Mutations in a minibinder against a gammaproteobacterial ACR family protein

The binder covers a surface of the ACR family protein that is built mostly from loops, where prolines, a tryptophan and exposed backbone lie among charged side chains. The binder is a helical miniprotein of 73 residues. Every verdict on binding here comes from a prediction, as does every structure, and nothing is measured.

Target sequence: MLSKRHAALCFSLATLLVGCASAGGGAWVELKGKRFAVEIADDDAERERGLMFRDTLAVDHGMLFVHDTEEPLSYWMKNTKIPLDILYFDHDRKLVSAQKGVPPCSGGDRCPPYASEGSALYVLELNAGQADALGVKAGDELTFGPEIVSKK

Starting binder: GESEEEEFDEEEREQYRLVIRQYLRYLRRRGELGDEEELVRRVSRYLYRNPSMRYRVTRPILREIIREVLREL

Predicted complex (target, then binder):
């Protein structure tokens, strides 16, 4: 008998509905003791769009970008209207490097890249200033809430 | 060039060089630094996966930058 995994897929929908209650229902990460509710970008289209066109990002919110291969990464602020901190994490969810206070950019495809300083598998975008307020350092661990599946 | 907008300007070239240097160092640490044609293919795929770098580099320019970076490694 094959489980086919479709029962698990069907019931994942119900847990997503509860995520709006914020009491452990939504995706979150924790860094240096502070929790951030996150949207997940884990395919090419979601990662490319990112936080484009947003007028605001709540102070305790962010976006977690999940990649398939741990390697040097490069992000930009094309069509991003708010300043961000871009934090790069390796496969063990340890901070590799951060690009802090990255300004908005309306220059289209000429917007500059902001690279990781090492190989990364996850990227966390937060409002600018959060990395300094937390005092982040290379090696700091990003904790995933139970709704975020770690890469192997 | 007849127009500055049509040239791959030095600032943009330097941005690509920095990213490519980091990627070639990554490949070297892994023992994966192949010949020039393999590097051109791998770097092209890498830049294509990164939207911030995907749109501005032609293959001849990429090859020039790779050669420049390899001399520095």
């Amino acid at each position: 008998m094959l489980s086919k995994r479709h029962a698990a897929l069907c019931f994942s929908l119900a847990t997503l509905l509860v995520g709006c209650a914020s009491a452990g229902g939504g995706a979150w990460v924790e860094l240096k003791g502070k929790r951030f509710a996150v949207e997940i970008a884990d395919d090419d289209a979601e990662r490319e769009r990112g936080l484009m066109f947003r007028d605001t990002l709540a102070v305790d919110h962010g976006m977690l970008f999940v990649h398939d291969t741990e390697e040097p990464l490069s992000y930009w602020m094309k069509n991003t209207k708010i300043p961000l901190d871009i934090l790069y994490f390796d496969h063990d969810r340890k901070l590799v490097s951060a690009q802090k206070g990255v300004p908005p950019c309306s220059g289209g495809d000429r917007c500059p890249p902001y690279a990781s300083e090492g190989s990364a598998l996850y990227v966390l975008e937060l409002n600018a200033g959060q990395a300094d307020a937390l005092g982040v350092k290379a090696g700091d661990e990003l904790t995933f809430g139970p709704e975020i599946v770690s890469k192997k | 060039g007849e127009s500055e907008e049509e040239e791959f300007d030095e600032e943009e070239r330097e941005q690509y060089r920095l990213v490519i240097r980091q990627y070639l160092r990554y490949l070297r640490r892994r023992g994966e630094l192949g010949d020039e044609e393999e590097l051109v293919r791998r770097v092209s795929r890498y830049l294509y996966r990164n939207p911030s770098m995907r749109y501005r580099v032609t293959r001849p320019i990429l090859r020039e930058i790779i050669r420049e970076v390899l001399r520095e490694l």

Each design is made from the running best, initially the starting binder, and compared with it. Residues belong to the binder unless identified as the target's.

1. Y23F removes the hydroxyl from a helix 1 tyrosine that only grazes target Glu71 and Pro72. Predicted binding is reduced. The variant cannot be placed reliably on the target, and the tyrosine's marginal contacts do not explain why.

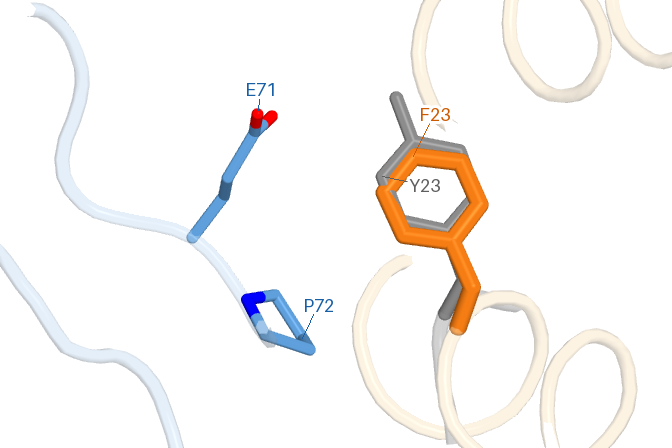
Y23F beside target Glu71 and Pro72, with the old side chain gray, the new one orange and target residues blue. In every panel, a dashed line is a polar contact in that particular model; the text counts only contacts that most of the models share.

2. V19I enlarges a helix 1 valine lying just within reach of target Ser74 and Ala115. The modelled interface improves, and this becomes the running best. Ile19 rests against target Pro113 and Ala115, and Tyr16 also reaches that proline. The extra carbon probably fills a nonpolar gap.

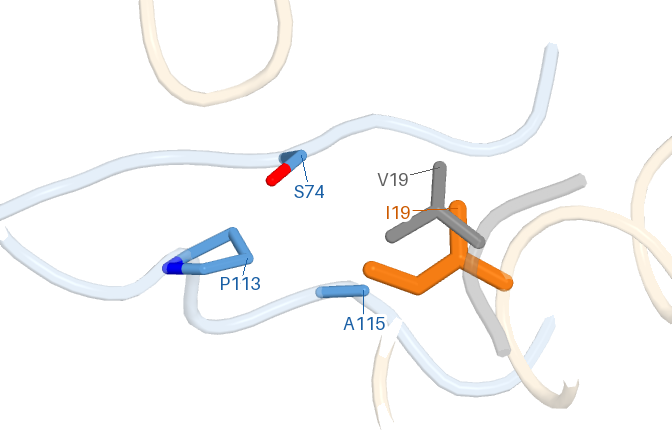
V19I with target Ser74, Pro113 and Ala115.

3. E7D+Y26E+Y55R alters Glu7, salt-bridged to target Arg110; Tyr26, lying against target Glu71 and Pro72; and Tyr55, against target Trp76 and Asp109. The design scores far below the running best. No dependable pose emerges. Placing a carboxylate beside target Glu71 is a plausible cause, although the mutations are not separated.

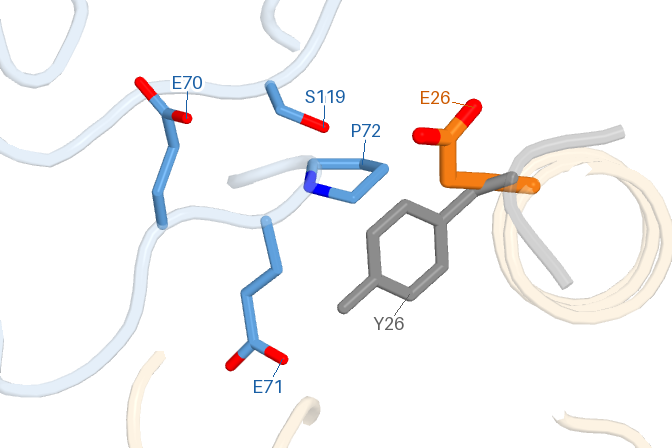
Y26E with target Glu70, Glu71, Pro72 and Ser119.

4. S52F replaces a loop serine that hydrogen-bonds to target Ser74 and nestles against target Tyr75, Trp76 and Pro113. The predicted effect is negative. The binder shifts, Phe52 finds no lasting partner, and Tyr55 leaves target Trp76 and Asp109. The ring cannot replace the hydroxyl's bonding and is probably too large for the site.

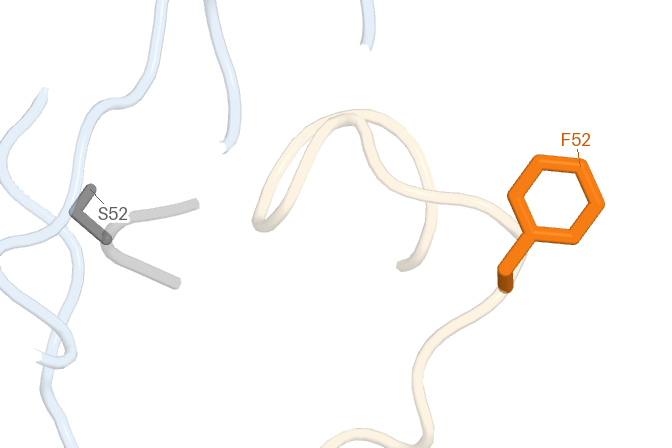
S52F, with the old binder superimposed on the new pose.

5. Q15R+L18F+Y26F changes helix 1, where Gln15 bonds to the backbone of target Pro113, Leu18 has no consistent contact, and Tyr26 covers target Glu71 and Pro72. Predicted binding is improved, and all three mutations are carried forward. Arg15 keeps the bond and adds target Pro112, Phe18 lies along target Ala115, Ser116 and Glu117, and Phe26 preserves the tyrosine's packing. Broader coverage of the target loop may account for the gain, but no single mutation can be credited.

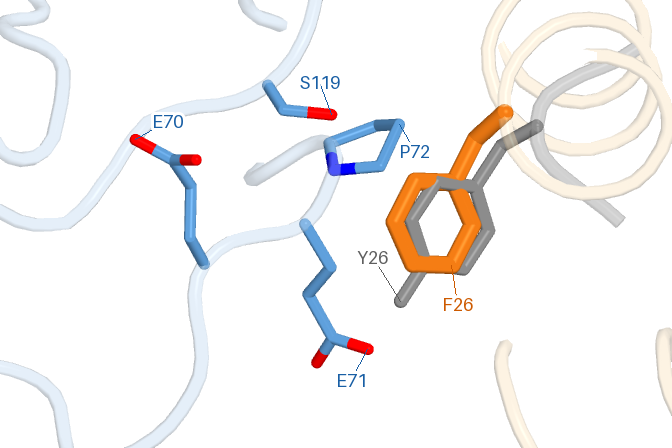
Y26F with target Glu70, Glu71, Pro72 and Ser119.

6. E12Q+I19V+N50Q affects Glu12, which has no stable partner; Ile19, against target Pro113 and Ala115; and loop residue Asn50, bonded to the backbone of target Ser74. The combination is expected to hurt binding. Gln12 brushes target Arg110, Val19 meets target Ser74 and Pro113, and Gln50 retains the backbone bond. Arg15 loses its bond to target Pro113 and Tyr16 its packing there, suggesting a less well seated helix 1.

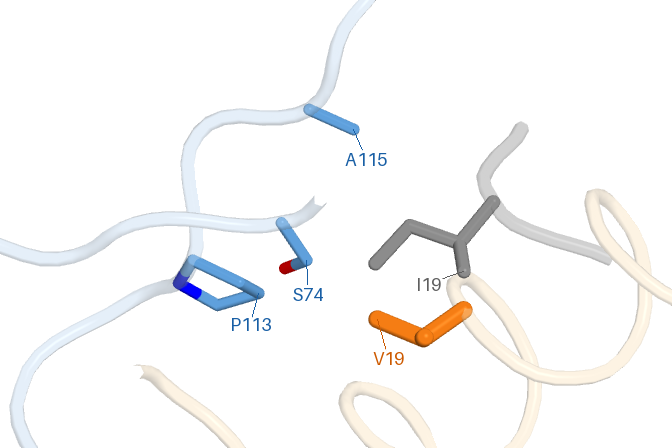
I19V with target Ser74, Pro113 and Ala115.

7. I19V+Q22L shortens the same isoleucine and replaces Gln22, which touches target Pro72 and Glu117 and bonds to the backbone of target Gly118. The modelled interface deteriorates sharply. Leu22 keeps only the proline contact, and Val19 scarcely reaches the target. Losing a hydrogen bond and nearby packing together may loosen the helix.

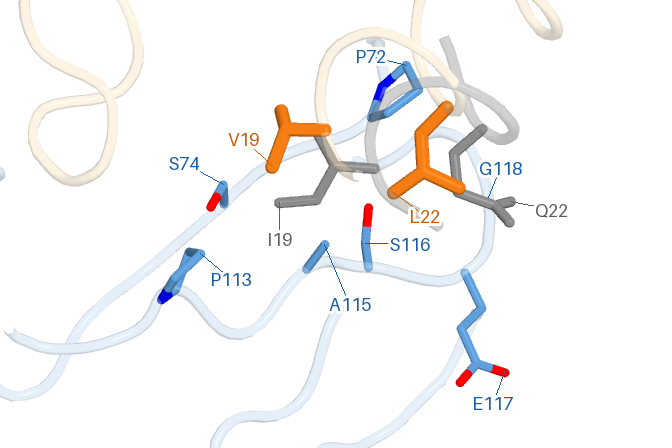
Q22L and I19V with target Pro72, Ser74, Pro113 and Ala115 through Gly118.

8. E12Q+Y48R+N50Q changes Glu12 and helix 2 residue Tyr48, neither in regular contact, along with Asn50 at the backbone of target Ser74. Predicted binding is greatly reduced. Gln50 keeps that bond, Gln12 skims target Asp109 and Arg110, and Arg48 stays unengaged. Arg15 trades the backbone of target Pro113 for that of target Arg110 and Cys111, perhaps a poor exchange in this pose.

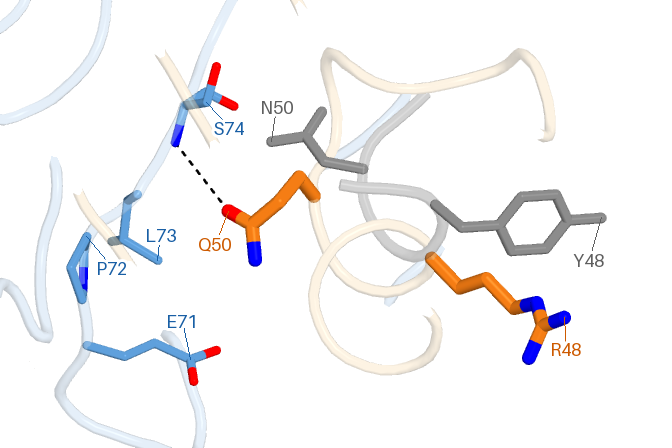
N50Q and Y48R with target Glu71 through Ser74.

9. S52V+R56W replaces two loop residues, Ser52 against target Trp76 and Arg56 near the similarly charged target Arg110. The predicted effect is strongly negative. Val52 still meets the tryptophan, and Trp56 lies against the arginine, so the contacts offer little explanation. A branched, nonpolar residue may fit poorly at position 52.

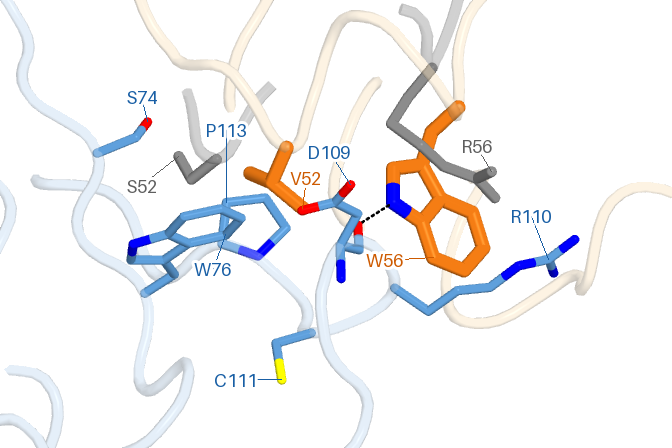
S52V and R56W with target Ser74, Trp76, Asp109 and Arg110.

10. R15Q+F26Y+P60S reverts Arg15, on target Pro112 and Pro113, and Phe26, on target Glu71 and Pro72, and replaces a noncontacting proline in helix 3. This design scores far below the running best. Gln15 and Tyr26 keep the packing, but the bond to the backbone of target Pro113 disappears and Pro51 leaves target Trp76. Those losses may matter, as may an indirect effect of Ser60, which remains off the interface.

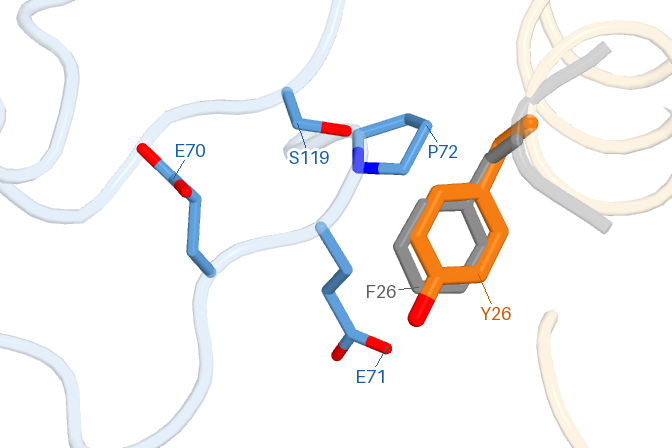
F26Y with target Glu70, Glu71, Pro72 and Ser119.

11. E11I makes a helix 1 position with no persistent target contact hydrophobic. The mutation is expected to hurt. Ile11 settles against target Arg110 as the binder moves, and Arg15 swaps target Pro112 and its bond to target Pro113 for target Trp76 and the backbone of target Asp109. The new contacts apparently fail to repay those lost in this background.

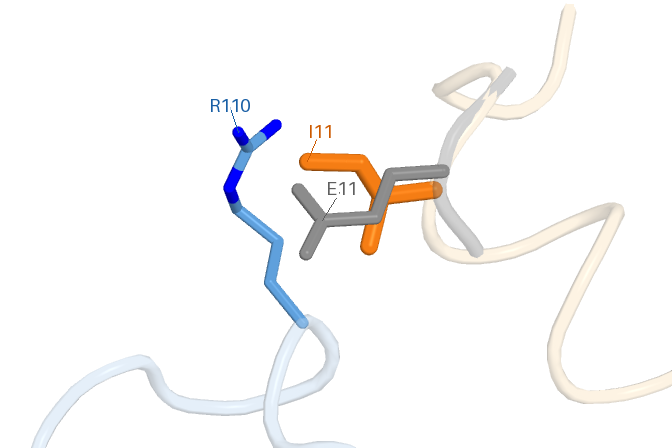
E11I with target Arg110, the old binder superimposed on the new pose.

12. N50Q alone adds a methylene to the residue bonded to the backbone of target Ser74. Predicted binding falls steeply. Gln50 holds the bond, but Pro51 exchanges packing against target Trp76 for a backbone hydrogen bond, Met53 leaves target Ser74, and Arg15 loses its bond to target Pro113. The longer side chain seems to disturb the surrounding loop.

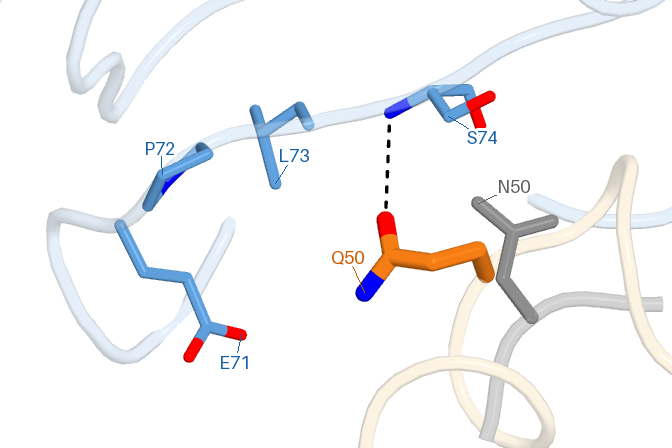
N50Q with target Glu71 through Ser74.

13. R49M+N50H+S52E replaces Arg49, salt-bridged to target Glu71; Asn50, bonded to target Ser74; and Ser52, against target Trp76. The modelled interface deteriorates severely. No trustworthy placement is found. Removing a charge pair while crowding the loop could be responsible, though the individual contributions are unknown.

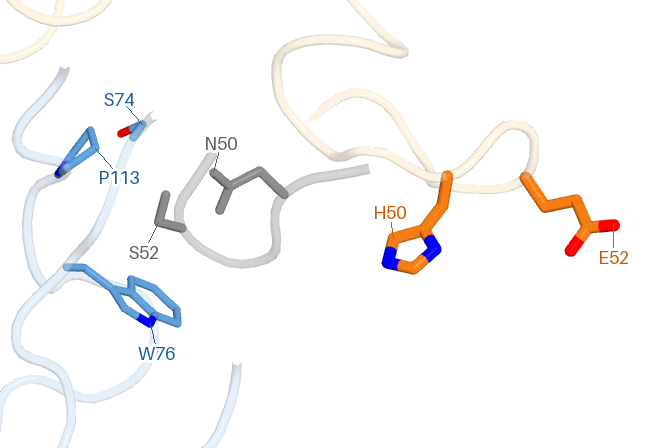
S52E and N50H with target Ser74, Trp76 and Pro113, the variant superimposed on the earlier pose.

14. Q22L+Y48R+N50Q changes Gln22, at target Pro72, Glu117 and Gly118; the noncontacting Tyr48; and Asn50, at target Ser74. The design scores above the running best and replaces it. Leu22 lightly touches target Pro72 and Ala115, Arg48 remains free, and Gln50 keeps its backbone bond. The binder shifts, and Asp9 and Glu11 form salt bridges with target Arg110, although Arg15 also approaches that positive charge. Each mutation appears earlier in a much poorer design, so the benefit probably depends on the combination and its altered pose.

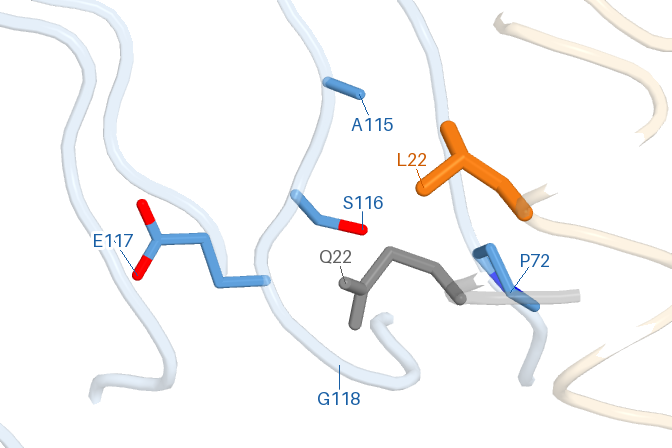
Q22L with target Pro72 and Ala115 through Gly118.

15. R15Y+F18I+P51Y replaces Arg15, against target Arg110 and Pro113; Phe18, against target Pro113 and Ala115; and Pro51, which touches target His67 and Tyr75 and bonds through its backbone to target Trp76. Predicted binding is much reduced. Tyr15 covers target Pro112 and Pro113, Ile18 loses contact, and Tyr51 reaches target Asp44, Arg47 and Glu48. Ser52 loses its backbone pairing with target Ser74, which suggests that the loop is pulled out of register.

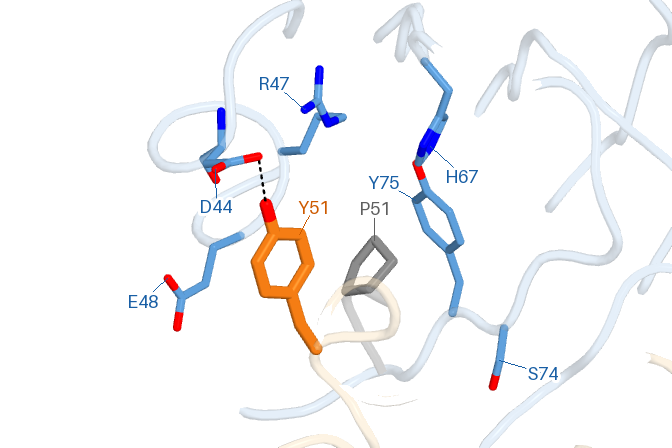
P51Y with target Asp44, Arg47, Glu48, His67, Ser74 and Tyr75.

16. E11I+I19V replaces Glu11, now salt-bridged to target Arg110, and Ile19, against target Pro113. The predicted effect is positive, and both mutations join the running best. Ile11 lies against target Arg110 and Val19 against target Ser74. Arg15 leaves that arginine for target Trp76 and the backbone of target Asp109. Relief of a repulsion that first arises in design 14 may explain the contrast with design 11, though neither mutation is isolated here.

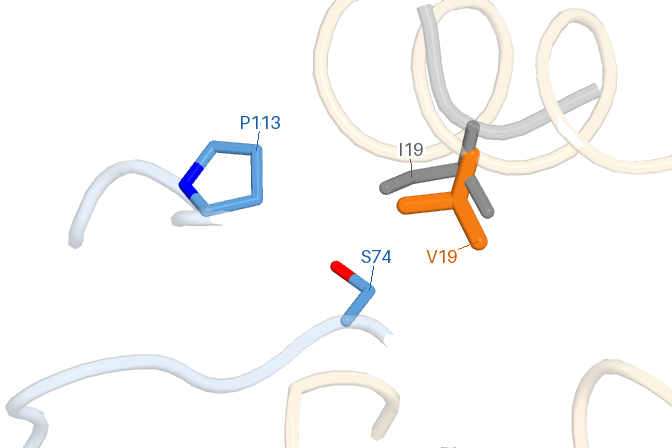
I19V with target Ser74 and Pro113.

17. E12Q+Y55P+I61L alters Glu12, now close to the likewise acidic target Asp109, along with Tyr55 and Ile61, which lack regular contacts. Predicted binding is essentially unchanged, and the running best stands. Gln12 bonds to the backbone of target Asp109, Pro55 touches the same residue, and Leu61 stays clear. These gains may be offset by packing lost at Leu22, Pro51 and Ser52.

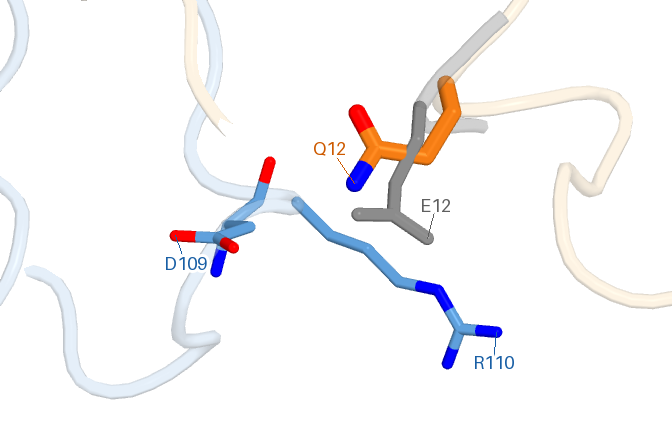
E12Q with target Asp109 and Arg110.

18. I11A+V19N+R49W changes Ile11, against target Arg110; Val19, against target Ser74; and Arg49, paired with target Glu71. The modelled interface deteriorates. Ala11 keeps its contact and Asn19 hydrogen-bonds to the serine, but Trp49 lies against target Asp44 instead. Target Glu71 loses both the salt bridge and a hydrogen bond from Gln50, a likely contributor to the decline.

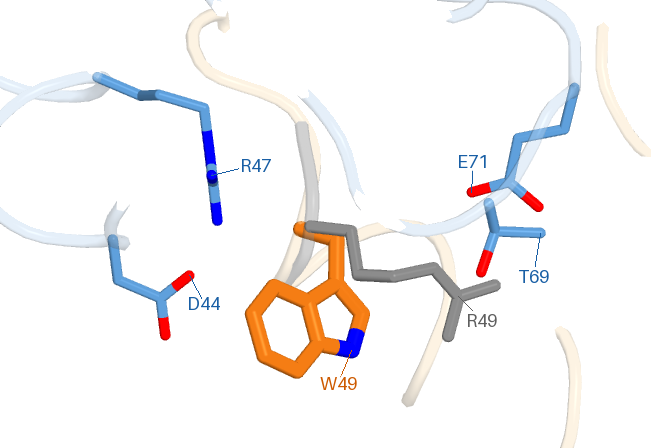
R49W with target Asp44, Arg47, Thr69 and Glu71.

The overall best is design 16, which differs from the start by E11I+Q15R+L18F+Q22L+Y26F+Y48R+N50Q. Its predicted binding is far better than that of the starting binder, and its interface is modelled with confidence.

Final binder: GESEEEEFDEIERERYRFVIRLYLRFLRRRGELGDEEELVRRVSRYLRRQPSMRYRVTRPILREIIREVLREL

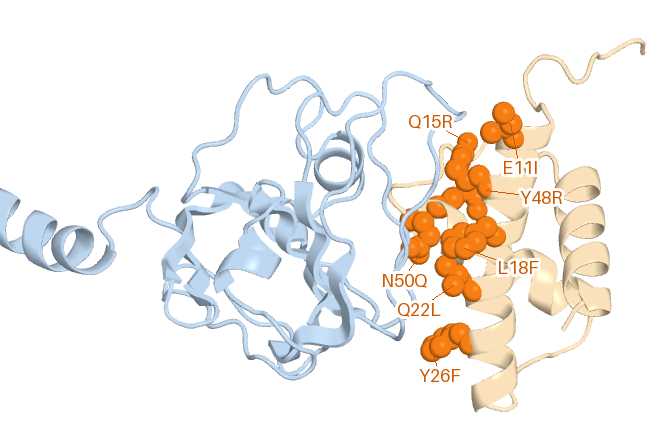
The whole final complex, with the target pale blue, the binder pale orange and side chains that differ from the start as orange spheres.

The predictions favor a binder whose helix 1 presents a largely nonpolar face: Ile11 on target Arg110, Phe18 on target Pro113 and Ala115, Val19 on target Ser74, Leu22 on target Ala115, and Phe26 on target Glu71 and Pro72. Within that face, the long Arg15 lies against target Trp76 and Pro113 and bonds to the backbone of target Asp109. Complementary charges flank the patch, with Asp9 at target Arg110 and Arg49 at target Glu71. Tyr46, Gln50, Pro51 and a small, polar Ser52 supply hydrogen bonds along target Glu71 through Trp76.

Designs fare worse in the predictions when they enlarge Ser52 or remove the hydroxyl of Tyr23. So do combinations that put an acid at position 26 or replace Arg49 or Pro51. The preferences at positions 11, 19, 22 and 50 depend on the rest of the binder, so the predictions favor those side chains as a set, and they may not help one at a time.